Designing a nanobody against a ribonuclease P protein

The starting design is a nanobody that rests all three of its binding loops, CDR1, CDR2 and CDR3, on the protein component of ribonuclease P from Clostridia. Every structure and outcome here is computed, not measured by experiment.

Target sequence: MKNALKREKDFNYVFNKGKRVGCRTLTMVYAKSNELKVGFCVSKKHGKAVKRNYVKRVLRSAFHEYSKTLGDYYIAFIPKIRDTYCLKEISKDMQYLFSKENLFK

Starting nanobody sequence: QVQLVESGGGLVQPGGSLRLSCAASGFDFDFVDMYWVRQAPGKGPEWLSHMSGFFGTTKYTDSVKGRFTISRDNAKNTLYLQMNSLKPDDTAVYYCVARLVGEEGVLYWGQGTQVTVSS

This is the structural model for those sequences.
Amino acid sequence: MKNALKREKDFNYVFNKGKRVGCRTLTMVYAKSNELKVGFCVSKKHGKAVKRNYVKRVLRSAFHEYSKTLGDYYIAFIPKIRDTYCLKEISKDMQYLFSKENLFK
Amino acid sequence: QVQLVESGGGLVQPGGSLRLSCAASGFDFDFVDMYWVRQAPGKGPEWLSHMSGFFGTTKYTDSVKGRFTISRDNAKNTLYLQMNSLKPDDTAVYYCVARLVGEEGVLYWGQGTQVTVSS
Repeated sequence: MKNALKREKDFNYVFNKGKRVGCRTLTMVYAKSNELKVGFCVSKKHGKAVKRNYVKRVLRSAFHEYSKTLGDYYIAFIPKIRDTYCLKEISKDMQYLFSKENLFK
Repeated sequence: QVQLVESGGGLVQPGGSLRLSCAASGFDFDFVDMYWVRQAPGKGPEWLSHMSGFFGTTKYTDSVKGRFTISRDNAKNTLYLQMNSLKPDDTAVYYCVARLVGEEGVLYWGQGTQVTVSS
């Protein structure tokens, strides 16, 4: 994924300097930057490896719907613990968070 | 209502071992930076160990390196400090400290647990 947040220092930047906002399916932490990067924070509490990979794919697919319309931010998503994760709900919640925080261009 | 509750302190002879636990609730534990801090009577706080939230990177102050091990069990929302080869100088109140994501400059402290190393 070409917009991936990867380096530990970049995660530390967004976690330590960023703003945390939550909604029903997601917690988002974001900070202003010179480029758009996104990370998906999925743990063993979200499920076994197969489920964790599925959750990451849903998050990536939902994020991709908005990636060209967002400003330059580092963003980390932490999905809430749920039995099921559906693209439609996640996409709606991402749009809500981006709109609420004025992250669209 | 962030809560951090330490346990596992007590009286131990020099050379002994203890494992401290810190039960966490009220926040997304898995991605939170966690610290162990101790304070001996009449002294300032000493920041002993750090575990980063996302990457799990650990760091130790020189006085405990090689003797103390920080770890966490995300399934149990619990942070640990394994303390080996304890010395009288390790006598202190030990605190669990959390830095939550997206809350710059804010630290949450537990109530502390007493460790006494004495013959």

Residues are numbered sequentially along each chain, without an antibody numbering scheme. The binder's Phe31, Phe54, Phe55 and Val101 cover a hydrophobic patch formed by the target's helical Phe11 and Phe15 and strand residues Val29, Cys41 and Ile78. Around it, the binder's Asp30, Glu103 and Glu104 pair with the target's Lys45, Arg20 and Lys17, respectively. Each step alters the best design so far and is compared with it.

How does changing Phe55 to Tyr alter recognition of the target? This CDR2 ring lies against the target's Arg7, Glu8 and Phe11. Predicted recognition worsens. The variant has no reliable placement, so the cause is uncertain, but the added hydroxyl may be hard to accommodate.

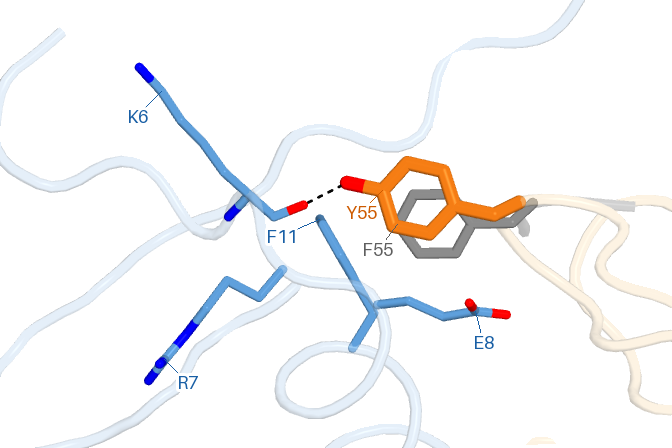
Phe55 to Tyr near the target's Arg7, Glu8 and Phe11, with the old side chain gray, the new one orange and target residues blue. In every panel, a dashed line is a polar contact in that particular model; only those that persist from model to model count as bonds in the text.

How does a design with Phe54 to Glu and Arg99 to Glu compare? Phe54, in CDR2, sits on the target's Phe11, Phe15 and Cys41, while Arg99, in CDR3, only grazes its Asn16. It probably underperforms by a wide margin, and its position on the target is unresolved. Burying a charge in a hydrophobic patch would be costly, though either substitution could contribute.

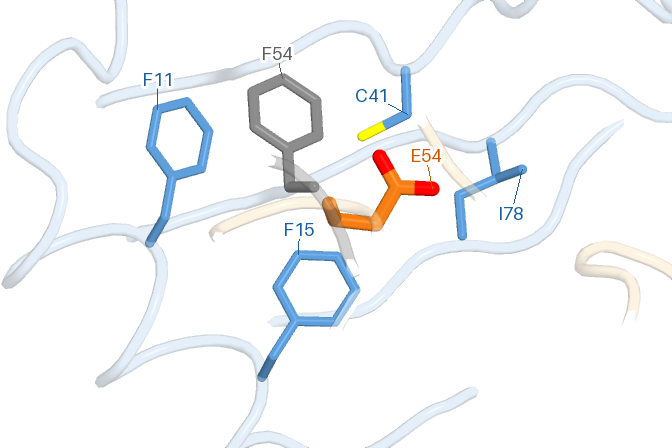
Phe54 to Glu beside the target's Phe11, Phe15 and Cys41.

Could Phe54 to Leu, again with Arg99 to Glu, boost binding? The same ring and the same glancing contact are replaced. No, predicted binding falls, though less steeply, and the placement is again uncertain. Since both variants share Glu99, the difference suggests that the patch tolerates a hydrophobic side chain better than an acid.

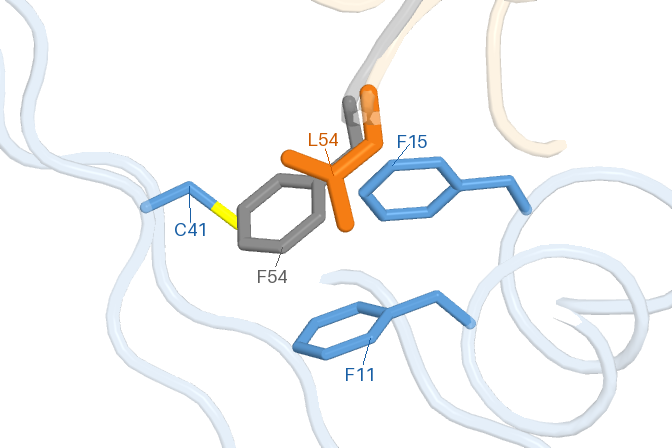
Phe54 to Leu beside the target's Phe11, Phe15 and Cys41.

What do Phe55 to Gln and Arg99 to Trp do to recognition? They replace the ring on the target's Arg7, Glu8 and Phe11 and the side chain brushing its Asn16. Recognition is predicted to worsen, with no dependable model of the complex. Lost ring packing is a plausible cause, but the effect of Trp99 cannot be separated out.

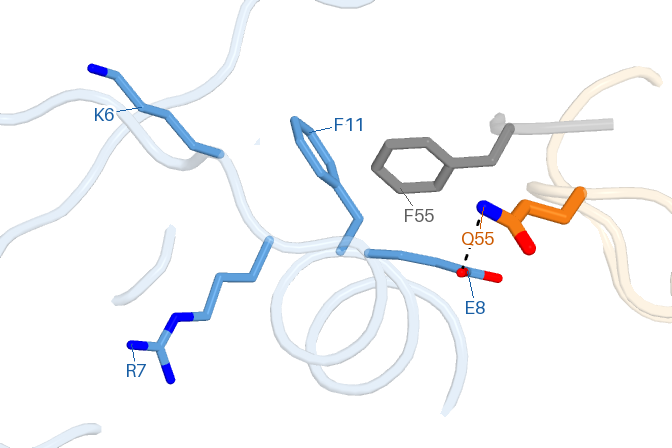
Phe55 to Gln near the target's Arg7, Glu8 and Phe11.

How does Glu104 to Pro measure up? This CDR3 glutamate lies along the target's Lys17 and forms a salt bridge with it. The variant probably outperforms the starting design by far, and it becomes the best design so far. Proline keeps the packing on Lys17 without the charge. An exposed salt bridge may be worth little here, whereas proline may stiffen the loop in a useful shape.

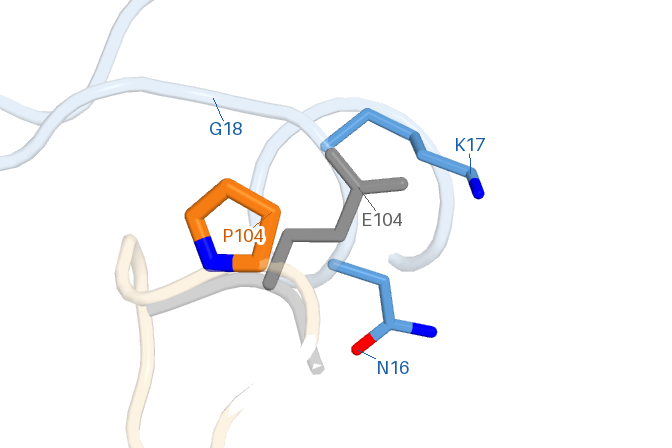
Glu104 to Pro next to the target's Lys17.

Could Asp33 to Ser and Leu100 to Pro strengthen binding? Asp33, in CDR1, skims the target's Asn16, and Leu100, in CDR3, skims its Phe15 and Arg20. Yes, binding likely improves, and both are carried forward. Ser33 makes no lasting contact, Pro100 just brushes Phe15, and the target's Arg20 trades the binder's Glu103 for Asp28 as its salt-bridge partner. These contacts hardly explain the gain, and neither substitution can be credited alone.

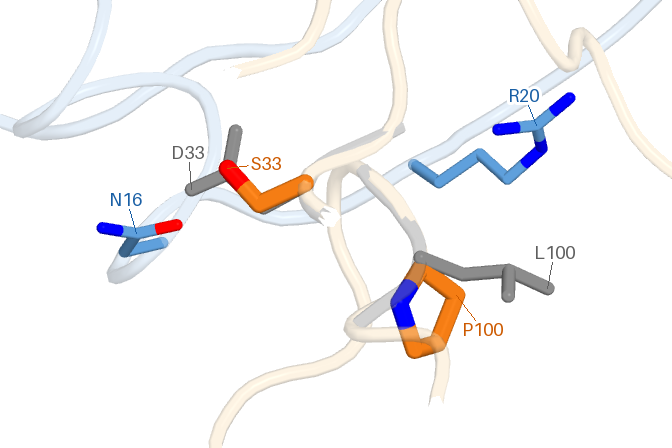
Leu100 to Pro and Asp33 to Ser, with the target's Asn16 and Arg20.

How does Thr57 to Gly affect recognition? This CDR2 threonine hydrogen bonds to the target's Glu8. Modelled recognition worsens. Glycine has no steady contact with the target, which suggests that the hydrogen bond is worth having.

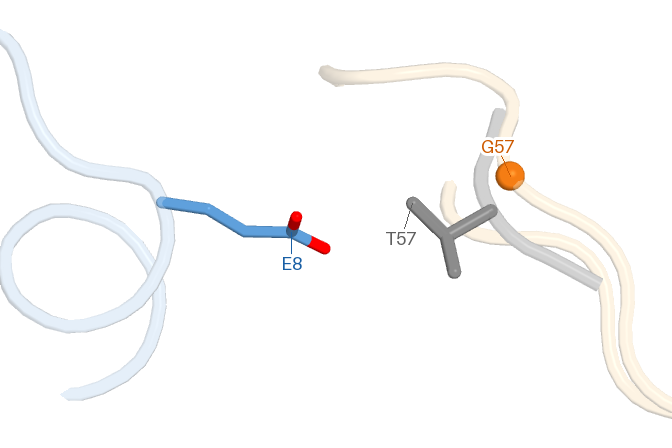
Thr57 to Gly near the target's Glu8.

How does Gly102 to Pro fare against the best design so far? At this point in CDR3, the binder's backbone hydrogen bonds to the backbone of the target's Phe15 and Arg20. The variant probably does far worse, and it cannot be placed with confidence. So close an approach may need glycine's small size and flexibility, and proline also lacks a backbone NH to donate.

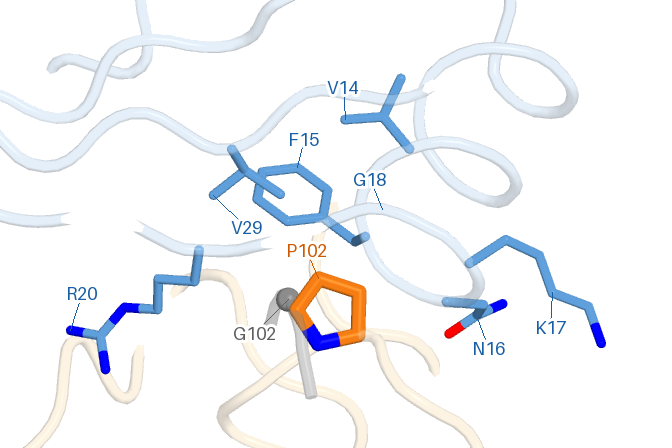
Gly102 to Pro among the target's Phe15, Gly18 and Arg20.

Could Phe55 to Ile with Thr57 to Glu tighten binding? The ring rests on the target's Glu8 and Phe11, and the threonine hydrogen bonds to that same Glu8. No, binding likely drops sharply, and no trustworthy arrangement emerges. The pair removes a flat ring and could bring like charges together, and either may be responsible.

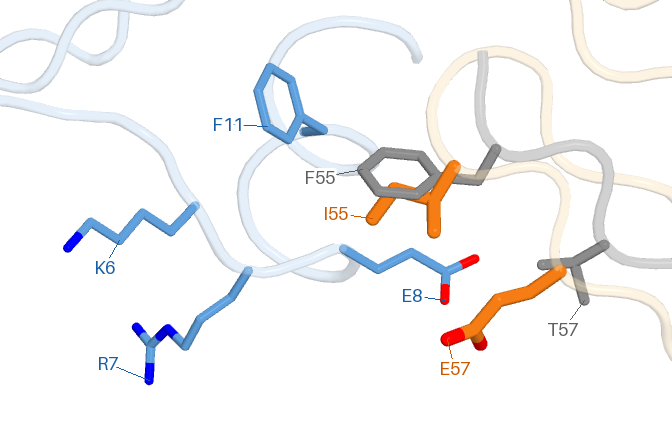
Phe55 to Ile and Thr57 to Glu near the target's Glu8 and Phe11.

What happens to recognition with Gly102 to His? The backbone bonds to the target's Phe15 and Arg20 are again at stake. Predicted recognition is far worse, and the binder's position is in doubt. Histidine retains a backbone NH, so the problem it shares with proline is more likely bulk or restricted backbone shape.

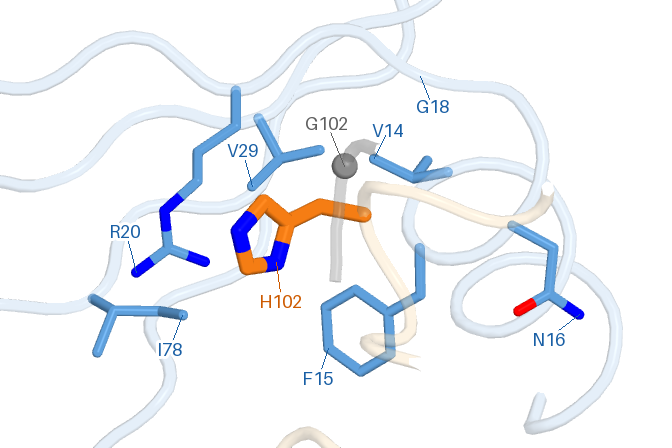
Gly102 to His, laid onto the earlier design's pose, near the target's Phe15 and Arg20.

How does Asp28 to Phe compare? This CDR1 aspartate now forms a salt bridge with the target's Arg20. The variant probably performs better and becomes the best design so far. The ring settles on the target's Lys45, Ile78 and Ile81, while the binder's Phe31 gains contact with Phe15 and its Glu103 returns to Arg20. The likely benefit is more hydrophobic surface covered, with the arginine still paired.

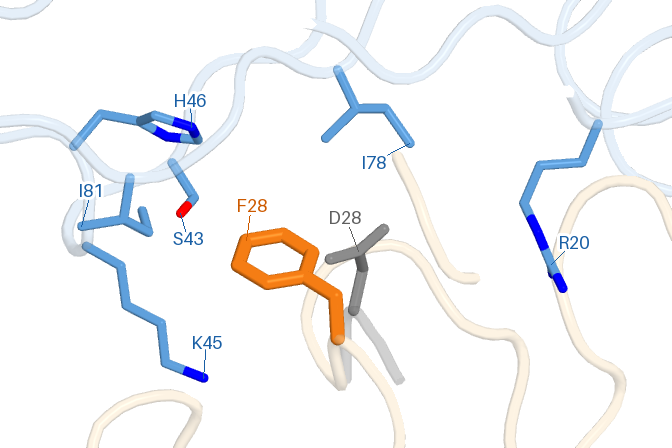
Asp28 to Phe, with the target's Arg20, Lys45, Ile78 and Ile81.

Could Thr57 to Phe raise affinity? It replaces the hydroxyl that bonds to the target's Glu8. No, predicted affinity falls. The ring leans on Glu8 without a hydrogen bond, and the binder's Phe55 loses touch with the target's Arg7. As with glycine, the missing hydrogen bond is a likely cause.

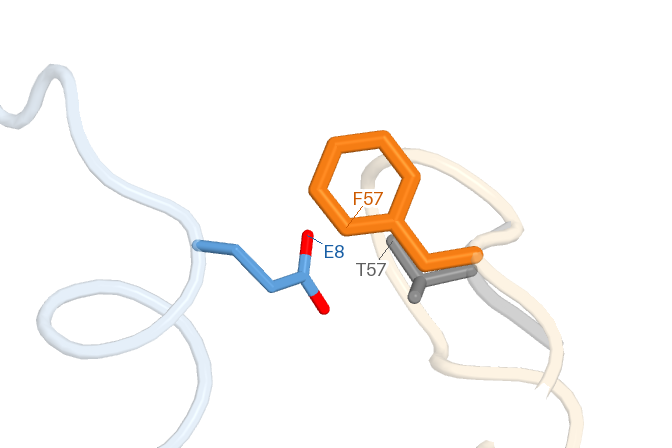
Thr57 to Phe beside the target's Glu8.

How do Gly102 to Ile and Pro104 to His alter recognition? The glycine makes backbone bonds to the target's Phe15 and Arg20, and the proline rests on its Lys17. Computed recognition worsens greatly. Ile102 only grazes the target from Phe15 to Gly18, and His104 barely reaches Asn16. The binder's Phe31 loses Phe15, Val101 loses a backbone bond to Arg20, and Glu103 no longer packs on that arginine. This fits a loop displaced by a side chain at 102, though losing the proline may also matter.

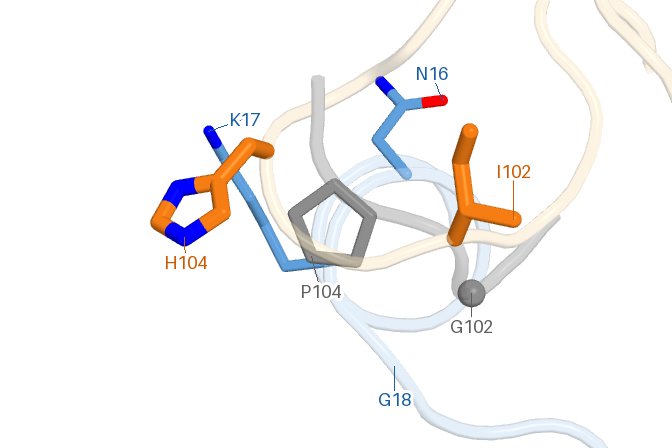
Gly102 to Ile and Pro104 to His, with the old binder laid onto the new pose, near the target's Asn16, Lys17 and Gly18.

Where does Glu103 to Gln leave the design? This CDR3 glutamate lies against the target's Arg20 in a salt bridge. The variant probably about matches the best design so far and is not kept. Glutamine still packs on Arg20 and hydrogen bonds to it, although the binder's Val101 loses its backbone bond there. The charge itself seems dispensable.

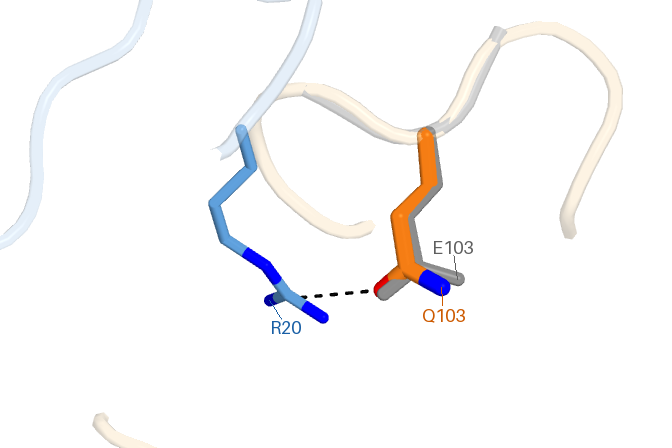
Glu103 to Gln beside the target's Arg20.

Could Phe28 to Glu with Phe54 to Met improve binding? The first ring covers the target's Lys45, Ile78 and Ile81, and the second its Phe11, Phe15 and Cys41. No, binding likely weakens. Met54 keeps the same neighbours, while Glu28 pairs with Arg20 and retains only Ile78 of the ring's partners. Reduced packing at 28 would fit the earlier comparison with aspartate, but methionine may share the blame.

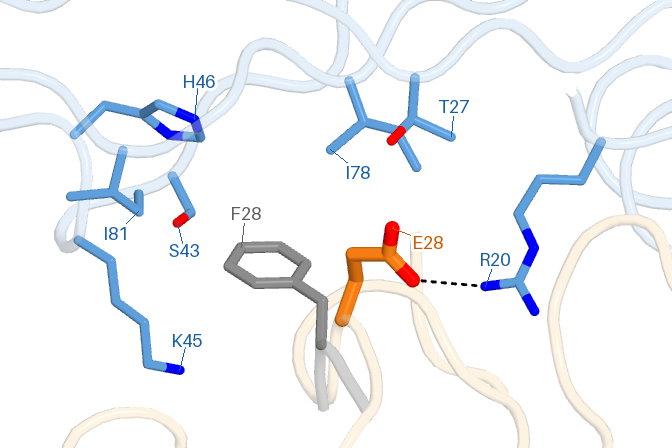
Phe28 to Glu, with the target's Arg20, Lys45, Ile78 and Ile81.

How does recognition respond to Phe31 to Leu and Phe54 to Leu? Phe31, in CDR1, spans the target's Phe15, Cys41, Val42, Ser43 and Ile78, and Phe54 covers its Phe11, Phe15 and Cys41. Recognition is expected to worsen. Leu31 keeps only Cys41 and Ile78, and Leu54 loses Cys41. The binder's Phe28 picks up Ser43, but its Phe55 loses Arg7. Together, the smaller side chains seem to underfill the patch.

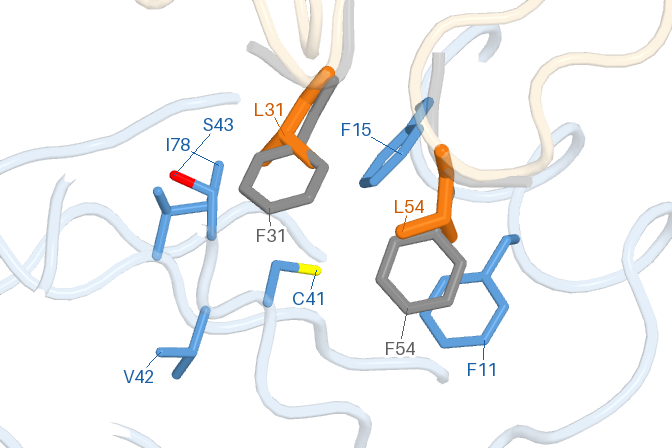
Phe31 to Leu and Phe54 to Leu over the target's Phe11, Phe15, Cys41 and Ile78.

How does Ser52 to Thr stand against the best design so far? This CDR2 serine hydrogen bonds to the target's Glu8. The two probably perform about equally, and serine stays. Threonine preserves the bond and adds packing on Glu8, so its extra methyl appears to fit without helping much.

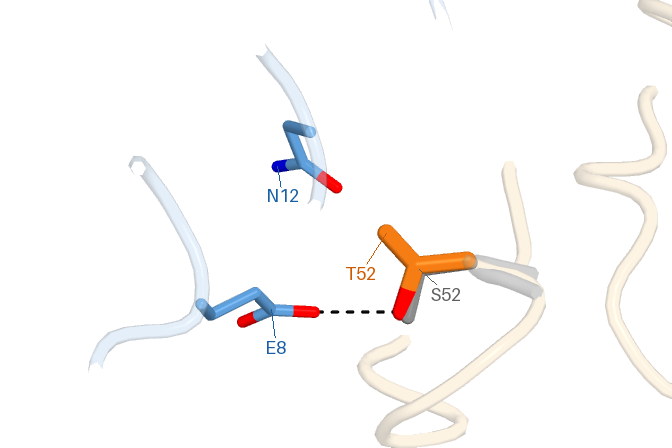
Ser52 to Thr near the target's Glu8 and Asn12.

Could Asp30 to Ala boost binding? This CDR1 aspartate nestles against the target's Ser43 and Lys45, hydrogen bonding to the first and forming a salt bridge with the second. No, predicted binding falls steeply. Alanine holds no steady contact, and the binder's Phe28 also loses Lys45. The aspartate seems to anchor this edge of the interface.

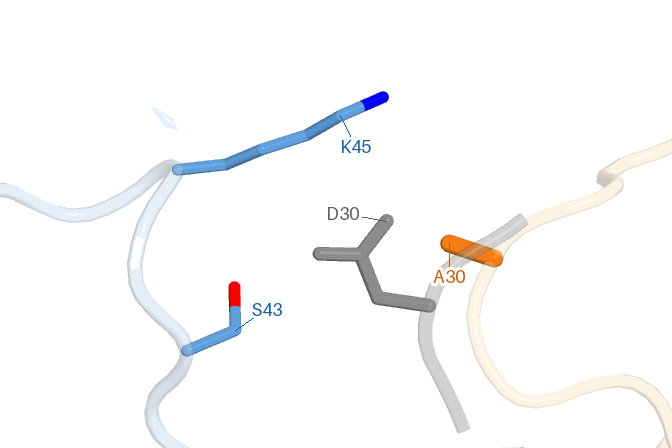
Asp30 to Ala near the target's Ser43 and Lys45.

The best design overall carries Asp28 to Phe, Asp33 to Ser, Leu100 to Pro and Glu104 to Pro. It is predicted to bind far better than the start, with a confidently modelled interface.

Final nanobody sequence: QVQLVESGGGLVQPGGSLRLSCAASGFFFDFVSMYWVRQAPGKGPEWLSHMSGFFGTTKYTDSVKGRFTISRDNAKNTLYLQMNSLKPDDTAVYYCVARPVGEPGVLYWGQGTQVTVSS

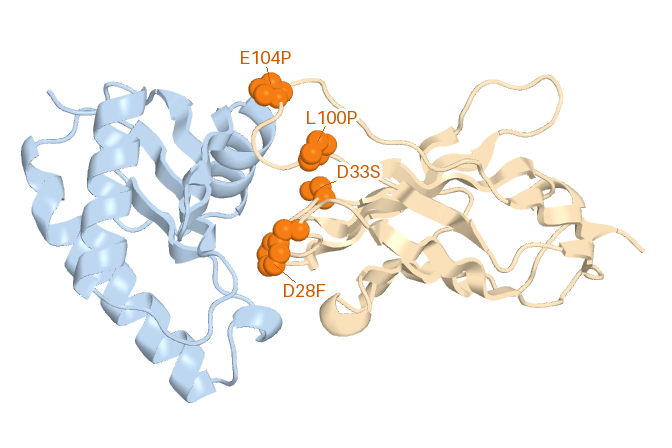
The final complex, with the target pale blue, the binder pale orange and side chains that differ from the start as orange spheres.

The predictions favor phenylalanines at binder positions 28, 31, 54 and 55, covering the target from Phe11 and Phe15 across to Ile78 and Ile81, although 31 and 54 are only ever changed alongside other substitutions. At the edges, they favor Asp30 against the target's Ser43 and Lys45, and small hydroxyl side chains at 52 and 57 facing its Glu8. In CDR3, they favor glycine at 102 for backbone pairing, glutamate or glutamine at 103 against the target's Arg20, and proline at 104 on its Lys17. Pro100 and Ser33 are supported only as a pair.

The predictions argue against a side chain at 102, smaller or more polar replacements for the rings, and loss of the polar contacts at 30 and 57. Salt bridges deserve individual judgement: the one at 30 appears important, while those at 28, 103 and 104 appear replaceable.